# Reading an antibody interface, swap by swap

How does an antibody grip a surface made largely of charged side chains and exposed loop backbone? Water already suits these groups, so burying them is costly unless the binder supplies new partners. That is the problem posed by this site on a DUF2795 domain-containing protein from Massilia.

Target sequence: MAHANPFQIQKFLKGVDYPANKAALIANARKLGADENVCASLDALPDEEFQTPAEVSQAFKGPDDD

Starting antibody Fv: VH: QVQLVQSGAEVKKPGSSVKVSCKASGYTYTGDAISWVRQAPGQGLEYLGYISLSGTLKNYNEKFKGRVTITADKSTSTAYMELSSLRSEDTAVYYCARGEYDSSTGKTYIVWGQGTMVTVSS VL: DVVMTQSPLSLPVTLGQPASISCRSSQSLLFIGGNTYLNWFQQRPGQSPRRLIYKVSNRDSGVPDRFSGSGSGTDFTLKISRVEAEDVGVYYCMQNLQLPLTFGQGTKLEIK

The predicted pose of the binder on its target:
């Protein structure tokens, strides 16, 4: 099962202001025209509040990303 | 609306520890995070670290060399910051803060606690 | 850690006149995707800090339009077009590009 590219996902988070929870990330991505694959990747993130964009990028390094 | 209420002022001796609480009133999602910042008298703001109320995400400023422990109790919506091996330079006001996402406006607001004065003196 | 350096540290201003505060970061605050993660906070006497500006130039809710931010890369400026008495306090720049979050030393704005 394919995961969206973390760098590609960051482009869809361009409007995000940190701190940001998962709902804020998804809402911003949809506003910028993210497709279902990007939104599904964001929905798979932990339901947490992220303090920096780097923390979001790190969260995409799940077991299947190597 | 959500408010952050901190425990009262503390006077401590060098070498002891202090534990400051920060309770979110209202409702809090398990993914909400509480950050801790301090301010010595006449000085600037200094970041201590954060924890999510779920406990899943956390980060501590390495400047404190393991003297800071931040914990959370999601059943009471309360975060704690403990600073050990206290020194006089740890005298400061300690603040907690969090983001609050408002889905109706699409904006995140920053909410601050009222501050807790910790005085370390012989 | 990203070091944030402000100037001036003390800023006496006449009421109604403009004020300008500079902040420099030890590394670029630009992240992939094009955002720059530089913020400005205000702390009025005896109060908790309040965010004014996020991502260089975006005013937070309820912040008067006399406050504006600008800059890029490592050099940033907060401007107050006409200082009012309620603007007295200390102003901090802060980066949230990476952990630990770091603040500038603060600029104390006073009415002279």
């Amino acid at each position: 099962m394919a995961h969206a590219n973390p760098f590609q996902i960051q482009k869809f988070l361009k409007g995000v202001d940190y701190p940001a929870n998962k709902a804020a990330l998804i809402a911003n991505a949809r506003k910028l025209g993210a497709d279902e694959n990007v939104c599904a990747s964001l929905d798979a993130l932990p339901d947490e509040e992220f303090q920096t964009p780097a923390e979001v990028s790190q969260a995409f390094k799940g077991p299947d990303d190597d | 609306q959500v408010q952050l209420v901190q425990s009262g002022a503390e006077v401590k001796k060098p070498g002891s520890s202090v534990k400051v609480s920060c309770k979110a009133s209202g409702y809090t999602y398990t993914g909400d995070a509480i950050s801790w910042v301090r301010q010595a008298p006449g000085q600037g703001l200094e970041y201590l670290g954060y924890i999510s109320l779920s406990g899943t995400l956390k980060n501590y400023n390495e400047k404190f060399k393991g003297r800071v422990t931040i914990t959370a109790d999601k059943s009471t919506s309360t975060a704690y910051m403990e600073l050990s091996s206290l020194r006089s330079e740890d005298t400061a006001v300690y603040y907690c803060a969090r983001g609050e996402y408002d889905s109706s406006t699409g904006k995140t607001y920053i909410v601050w606690g009222q501050g807790t004065m910790v005085t370390v003196s012989s | 850690d990203v070091v944030m350096t402000q100037s001036p540290l003390s800023l006496p201003v006449t009421l109604g006149q403009p004020a300008s505060i500079s902040c420099r970061s030890s590394q670029s605050l630009l992240f992939i995707g094009g955002n720059t993660y530089l913020n400005w906070f205000q702390q009025r006497p005896g109060q908790s800090p309040r965010r004014l500006i996020y991502k260089v130039s975006n005013r937070d809710s309820g912040v008067p339009d006399r406050f504006s931010g600008s800059g890029s890369g490592t050099d940033f400026t907060l401007k107050i077009s006409r200082v009012e008495a309620e603007d007295v306090g200390v102003y901090y720049c802060m980066q949230n590009l990476q952990l630990p979050l770091t603040f500038g030393q603060g600029t104390k704005l006073e009415i002279k």

All structures and binding effects here are computed, and however reasonable they seem, none has been measured. Numbering runs sequentially along each chain, without an antibody numbering scheme. Each variant is made from, and compared with, the best design so far, called the parent.

## The heavy-chain loops and light-chain CDR3

What would you expect heavy-chain S35L to do to binding, if anything?

Prediction: Probably weaken it. The CDR1 serine only grazes target Q51, and leucine does no more. The contacts do not explain the loss, though the larger side chain may fit poorly within the antibody.

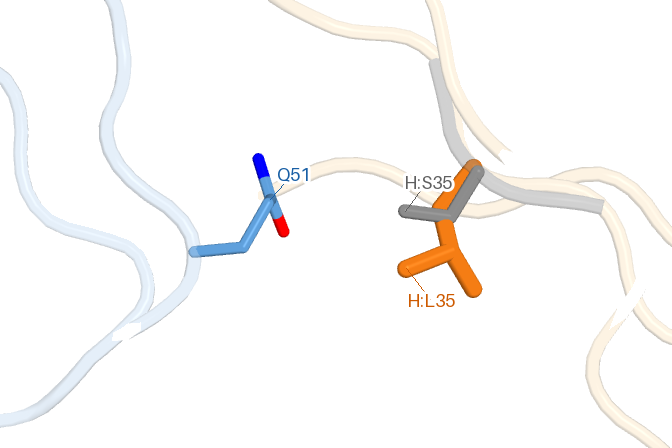
Heavy-chain S35L beside target Q51, with the old side chain gray, the new one orange and the target blue. The close-ups each come from a single predicted structure, whose polar contacts are dashed; only those that persist from model to model count as bonds in the text.

Weaker or stronger: the binder with heavy-chain G31D/Y50R?

Prediction: Much weaker. In the parent, heavy-chain G31 makes a backbone-to-backbone hydrogen bond with target E49, while heavy-chain Y50 lies against target Q51 and E55 and hydrogen-bonds to the latter. The variant cannot be placed reliably on the target. An acid near target E49 or the loss of the aromatic ring could be responsible.

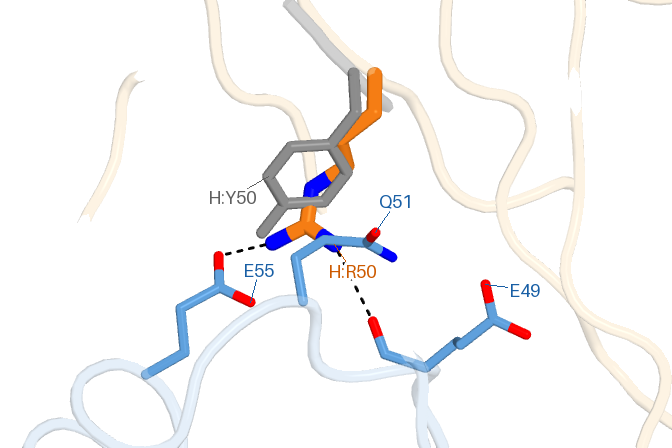
Heavy-chain Y50R with target E49, Q51 and E55.

What's the likely effect of heavy-chain Y101M/light-chain L99H?

Prediction: Likely a loss in binding. Heavy-chain Y101 covers target A23 and A24, whereas methionine reaches only A24. Histidine keeps the leucine's contacts with target T52 and E55, adding Q51 and a hydrogen bond to E55. Extra contacts need not mean a better design, although either swap could carry the cost.

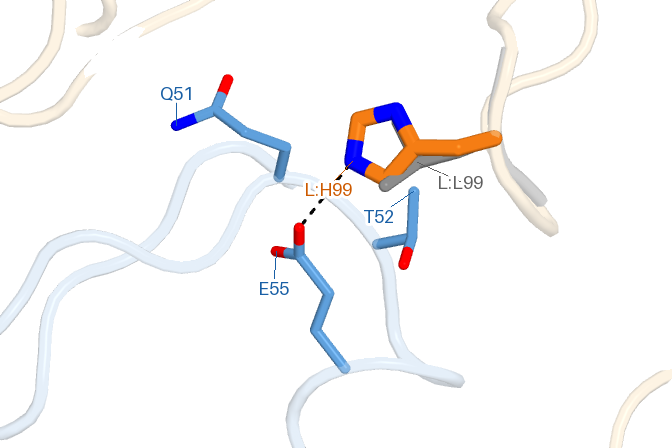
Light-chain L99H with target Q51, T52 and E55.

How would you expect light-chain N96G to affect binding, if at all?

Prediction: Probably weaken it. The asparagine hydrogen-bonds to the backbone of target Y18. Glycine loses that bond and merely brushes target Q51, T52 and P53, which suggests that this short polar side chain is a useful anchor.

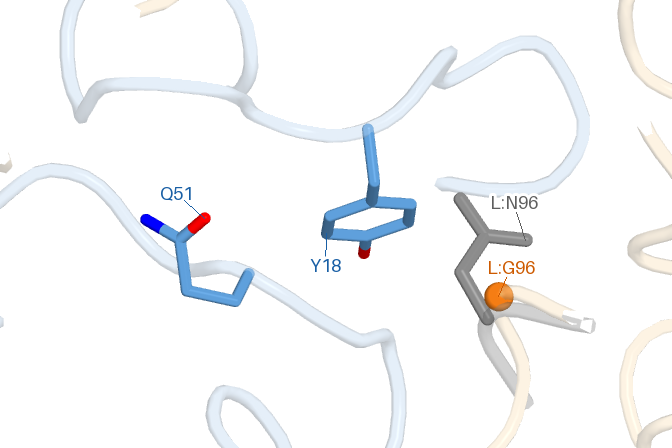
Light-chain N96G with target Y18 and Q51.

Is binding weaker or stronger with heavy-chain A33V?

Prediction: Weaker. Valine keeps the alanine's contact with target E49 and adds Q51. However, heavy-chain T56 loses its hydrogen bond to target E48, and heavy-chain L57 no longer rests on target F50. The added bulk may disturb the seating of the neighboring CDR2 in this parent.

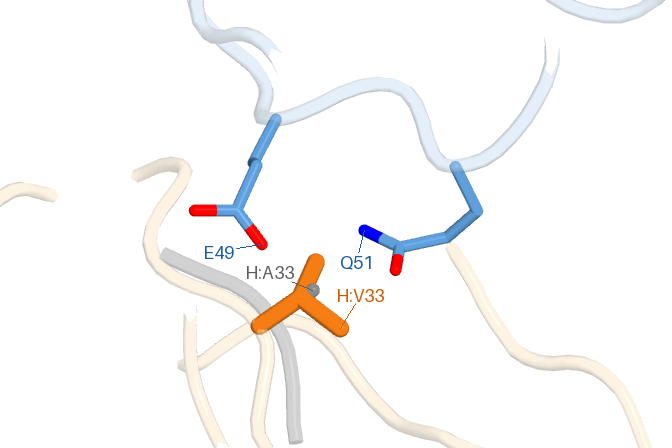
Heavy-chain A33V with target E49 and Q51.

## The target loops around K14 and E48

What is likely to follow from heavy-chain T56K/light-chain K55Y?

Prediction: Likely a loss in binding. The threonine hydrogen-bonds to target E48, which its replacement hardly reaches despite the favorable charge. Light-chain K55 bonds to the backbone of target K14, G15 and V16, but tyrosine retains only the G15 bond. Light-chain N35 also loses its bond to target K14, and light-chain D60 ends up near the like-charged target D17. Both swaps plausibly contribute.

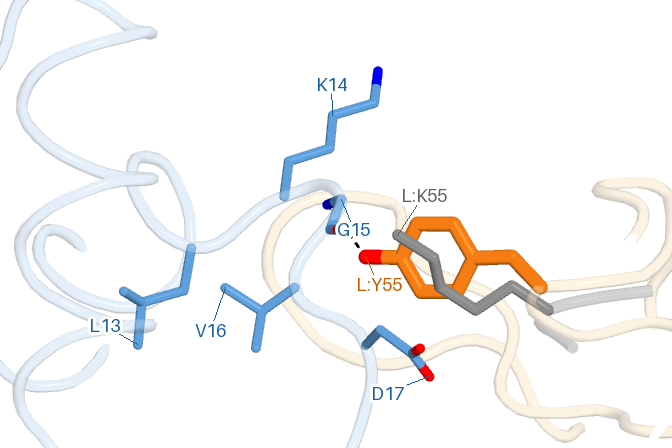
Light-chain K55Y with the target stretch from L13 to D17.

What do you expect heavy-chain S52H/light-chain Y37I to do to binding?

Prediction: Probably weaken it greatly. In the parent, the serine hydrogen-bonds to target E48 and the tyrosine sits against target Y18 and P53. No dependable complex emerges for the variant. Histidine may crowd a small polar niche, and isoleucine may fail to fill the ring's space.

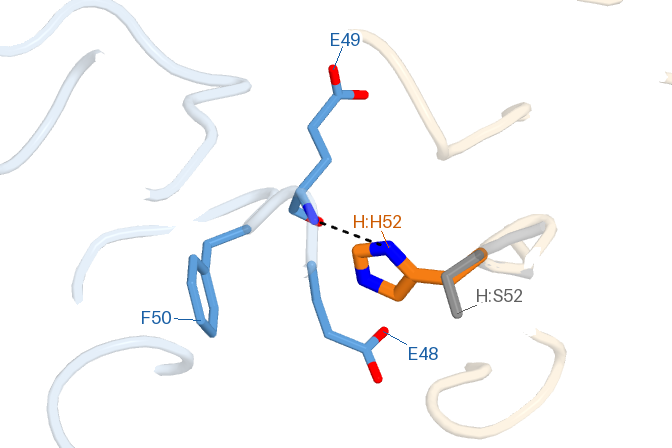
Heavy-chain S52H with target E48, E49 and F50.

Weaker or stronger: the antibody with heavy-chain E100K/light-chain G33N?

Prediction: Stronger. The glycine only skims target K14, while asparagine settles against target Q10. Light-chain R51 also gains a hydrogen bond to the backbone of target Y18. Heavy-chain position 100 has no lasting target contact before or after, but reversing its charge may suit this acidic site from a distance. The credit cannot be divided, and both swaps enter the parent.

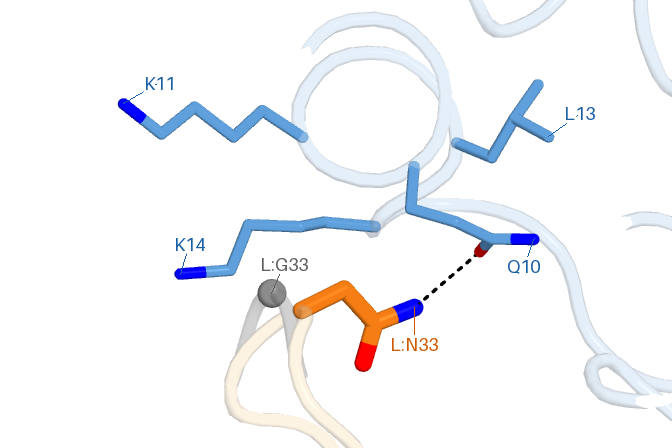
Light-chain G33N with target Q10, K11, L13 and K14.

What's the likely effect of heavy-chain L57V/light-chain F31P?

Prediction: Likely a large loss in binding. Valine keeps the leucine's contact with target E48 but not F50. The phenylalanine spans target Q10, P53 and A54, and proline holds none of them. Light-chain R51 and K55 lose bonds to the backbone of target Y18 and V16, respectively, though light-chain Y37 gains one to V16. Lost packing is a plausible cause, and proline may also reshape its loop.

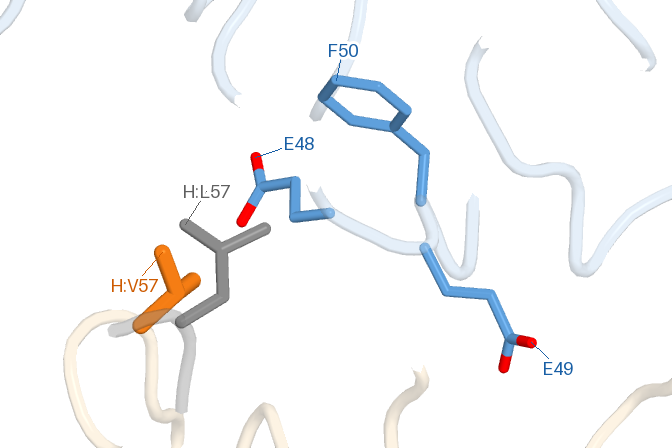
Heavy-chain L57V with target E48, E49 and F50.

What would you expect heavy-chain A33V/L57K to do to binding, if anything?

Prediction: Probably strengthen it. Valine again touches target E49 and Q51. Lysine gives up the leucine's contact with target F50 but stays against E48, hydrogen-bonds to the E49 backbone and forms a salt bridge with E55. Since A33V alone is unfavorable in the starting design, the lysine is the likelier source of the gain, although it is not tested separately. Both swaps carry forward.

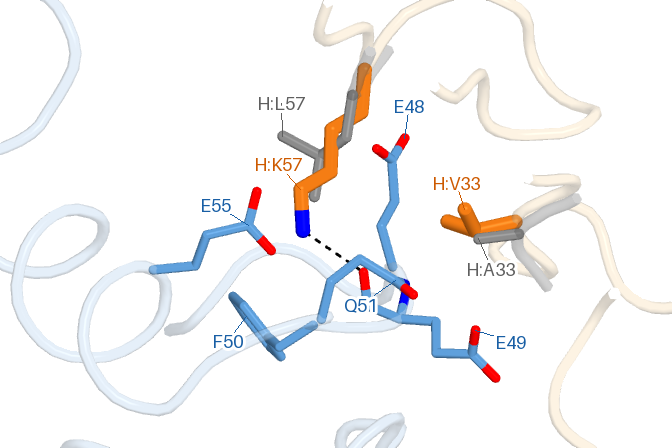
Heavy-chain A33V/L57K with target E48, E49, F50, Q51 and E55.

## The CDR3 loops and their surroundings

What is the likely result of heavy-chain T108M/light-chain L97I?

Prediction: Likely a loss in binding. The threonine rests on target P19, and methionine extends that contact to A20, A24 and E49. Light-chain position 97 stays at the fringe of target T52, P53 and A54. These contacts offer no clear reason for the decline.

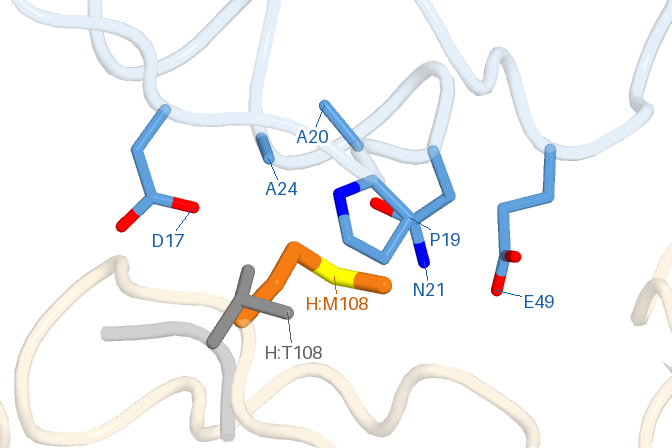
Heavy-chain T108M with target residues including P19, A20, A24 and E49.

Weaker or stronger: the binder with light-chain L97V?

Prediction: Neither. Valine, like leucine, only grazes target T52, P53 and A54, and the parent is kept. This tolerance hints that methionine is the costlier swap in the preceding pair, though valine is an imperfect stand-in for isoleucine.

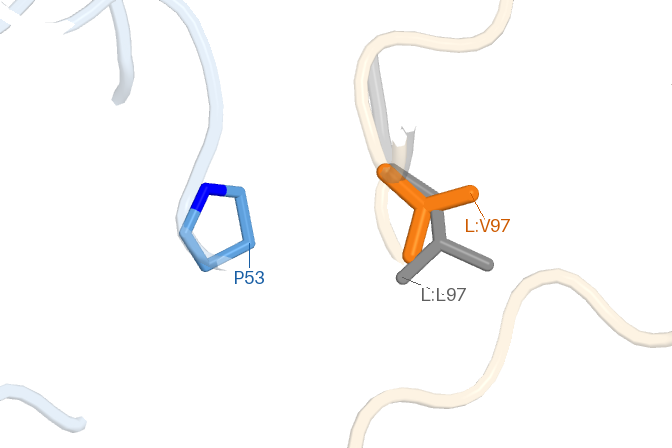
Light-chain L97V beside target P53.

What's the likely effect of heavy-chain S52D/Y101L?

Prediction: Likely a large loss in binding. In this parent the serine lightly touches target E48. Aspartate makes no stable contact, and heavy-chain S54 and T56 lose their hydrogen bonds to that glutamate, consistent with charge repulsion. Meanwhile, leucine reaches only target A24, where tyrosine covers N21, A23 and A24. A new salt bridge from heavy-chain K57 to target E48 and a backbone hydrogen bond from heavy-chain V33 to target E49 apparently cannot compensate.

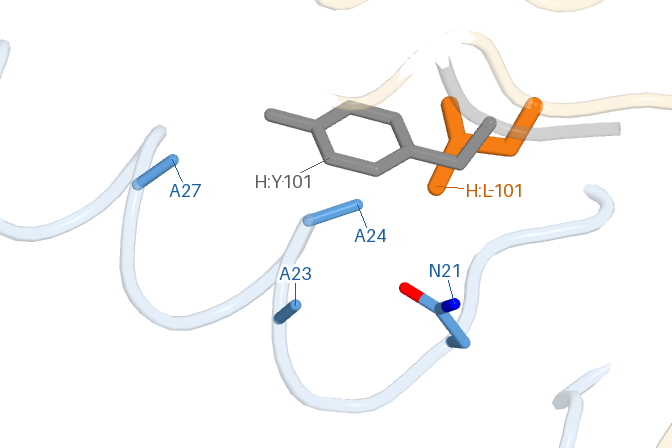
Heavy-chain Y101L with target N21, A23, A24 and A27.

## Light-chain CDR1

How would you expect heavy-chain S35A/light-chain N33Q to change binding?

Prediction: Probably hardly at all. Alanine drops the serine's faint contact with target Q51, while glutamine keeps the asparagine's contact with target Q10 and reaches K14. Both swaps may be harmless, or their effects may cancel. Neither is carried forward.

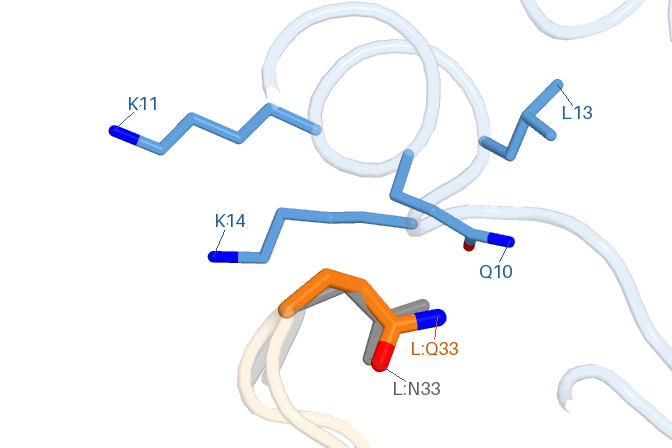
Light-chain N33Q with target Q10, K11, L13 and K14.

Is binding weaker or stronger with light-chain N35D?

Prediction: Stronger. Asparagine lies against target K14 and bonds to its backbone. Aspartate keeps the packing, forms a salt bridge with that lysine and bonds to the backbone of target G15. Light-chain N33 and G34 also gain contacts with target K14, while light-chain R51 and K55 give up some backbone bonds. Adding a complementary charge with almost no change in size seems to outweigh those losses. This variant becomes the parent.

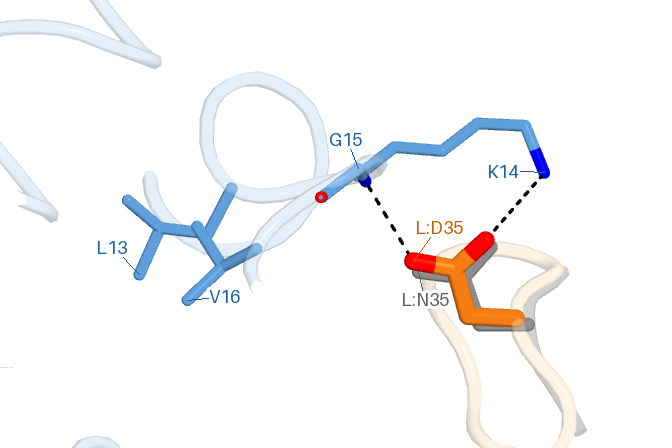
Light-chain N35D with target L13, K14, G15 and V16.

What is likely to follow from heavy-chain Y101L/light-chain D35Y?

Prediction: Likely a large loss in binding. The swaps remove both the ring covering target N21, A23 and A24 and the charge paired with target K14. Either removal could matter, but with no trustworthy bound structure, the new contacts cannot be read.

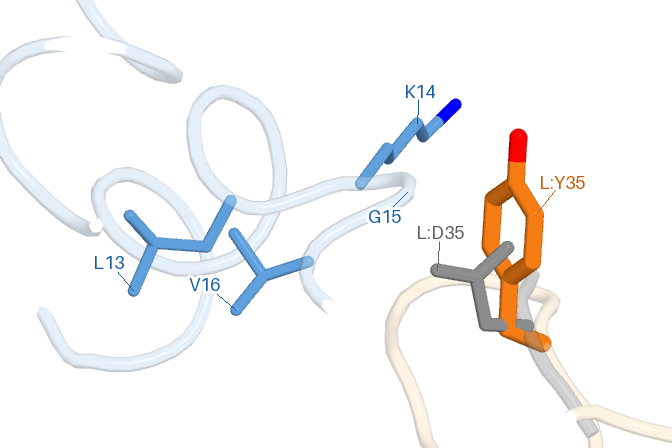
Light-chain D35Y with target L13, K14, G15 and V16.

## The whole interface

The best design carries heavy-chain A33V/L57K/E100K and light-chain G33N/N35D. It is predicted to bind far better than the start, and its interface is modelled with confidence.

Final sequence: VH: QVQLVQSGAEVKKPGSSVKVSCKASGYTYTGDVISWVRQAPGQGLEYLGYISLSGTKKNYNEKFKGRVTITADKSTSTAYMELSSLRSEDTAVYYCARGKYDSSTGKTYIVWGQGTMVTVSS VL: DVVMTQSPLSLPVTLGQPASISCRSSQSLLFINGDTYLNWFQQRPGQSPRRLIYKVSNRDSGVPDRFSGSGSGTDFTLKISRVEAEDVGVYYCMQNLQLPLTFGQGTKLEIK

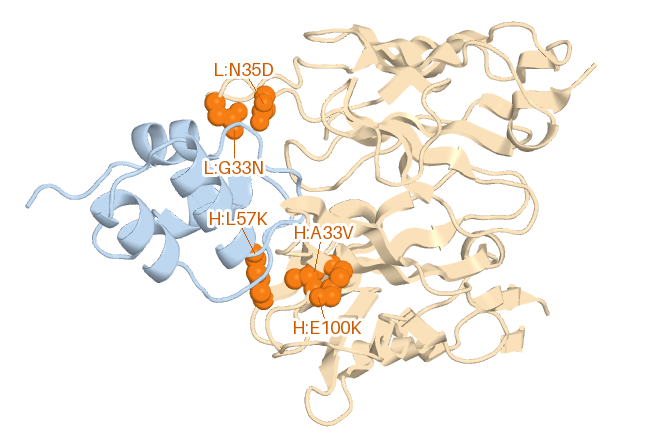
The final complex, with the target pale blue, the binder pale orange and side chains that differ from the start as orange spheres.

Around the target's E48, E49 and E55, the predictions favor hydrogen-bond donors and well-placed positive charge: small hydroxyl side chains at heavy-chain 52, 54 and 56, tyrosine at 50 and lysine at 57. Heavy-chain V33 is favored only in company with that lysine, and heavy-chain K100 is supported only as a pair with light-chain N33.

Along the target's K14 to Y18, they favor a short acid at light-chain 35 and backbone partners such as light-chain N96 and K55, with light-chain R51 pairing with target D17. Aromatic rings at heavy-chain 101 and light-chain 31 and 37 appear to supply broad packing, though that evidence comes from paired swaps.

The predictions argue against removing those rings, placing an acid beside target E48, or adding bulk at heavy-chain 35 and perhaps 108. Overall, they favor side chains whose size and charge fit a specific partner while leaving the neighboring loops in contact.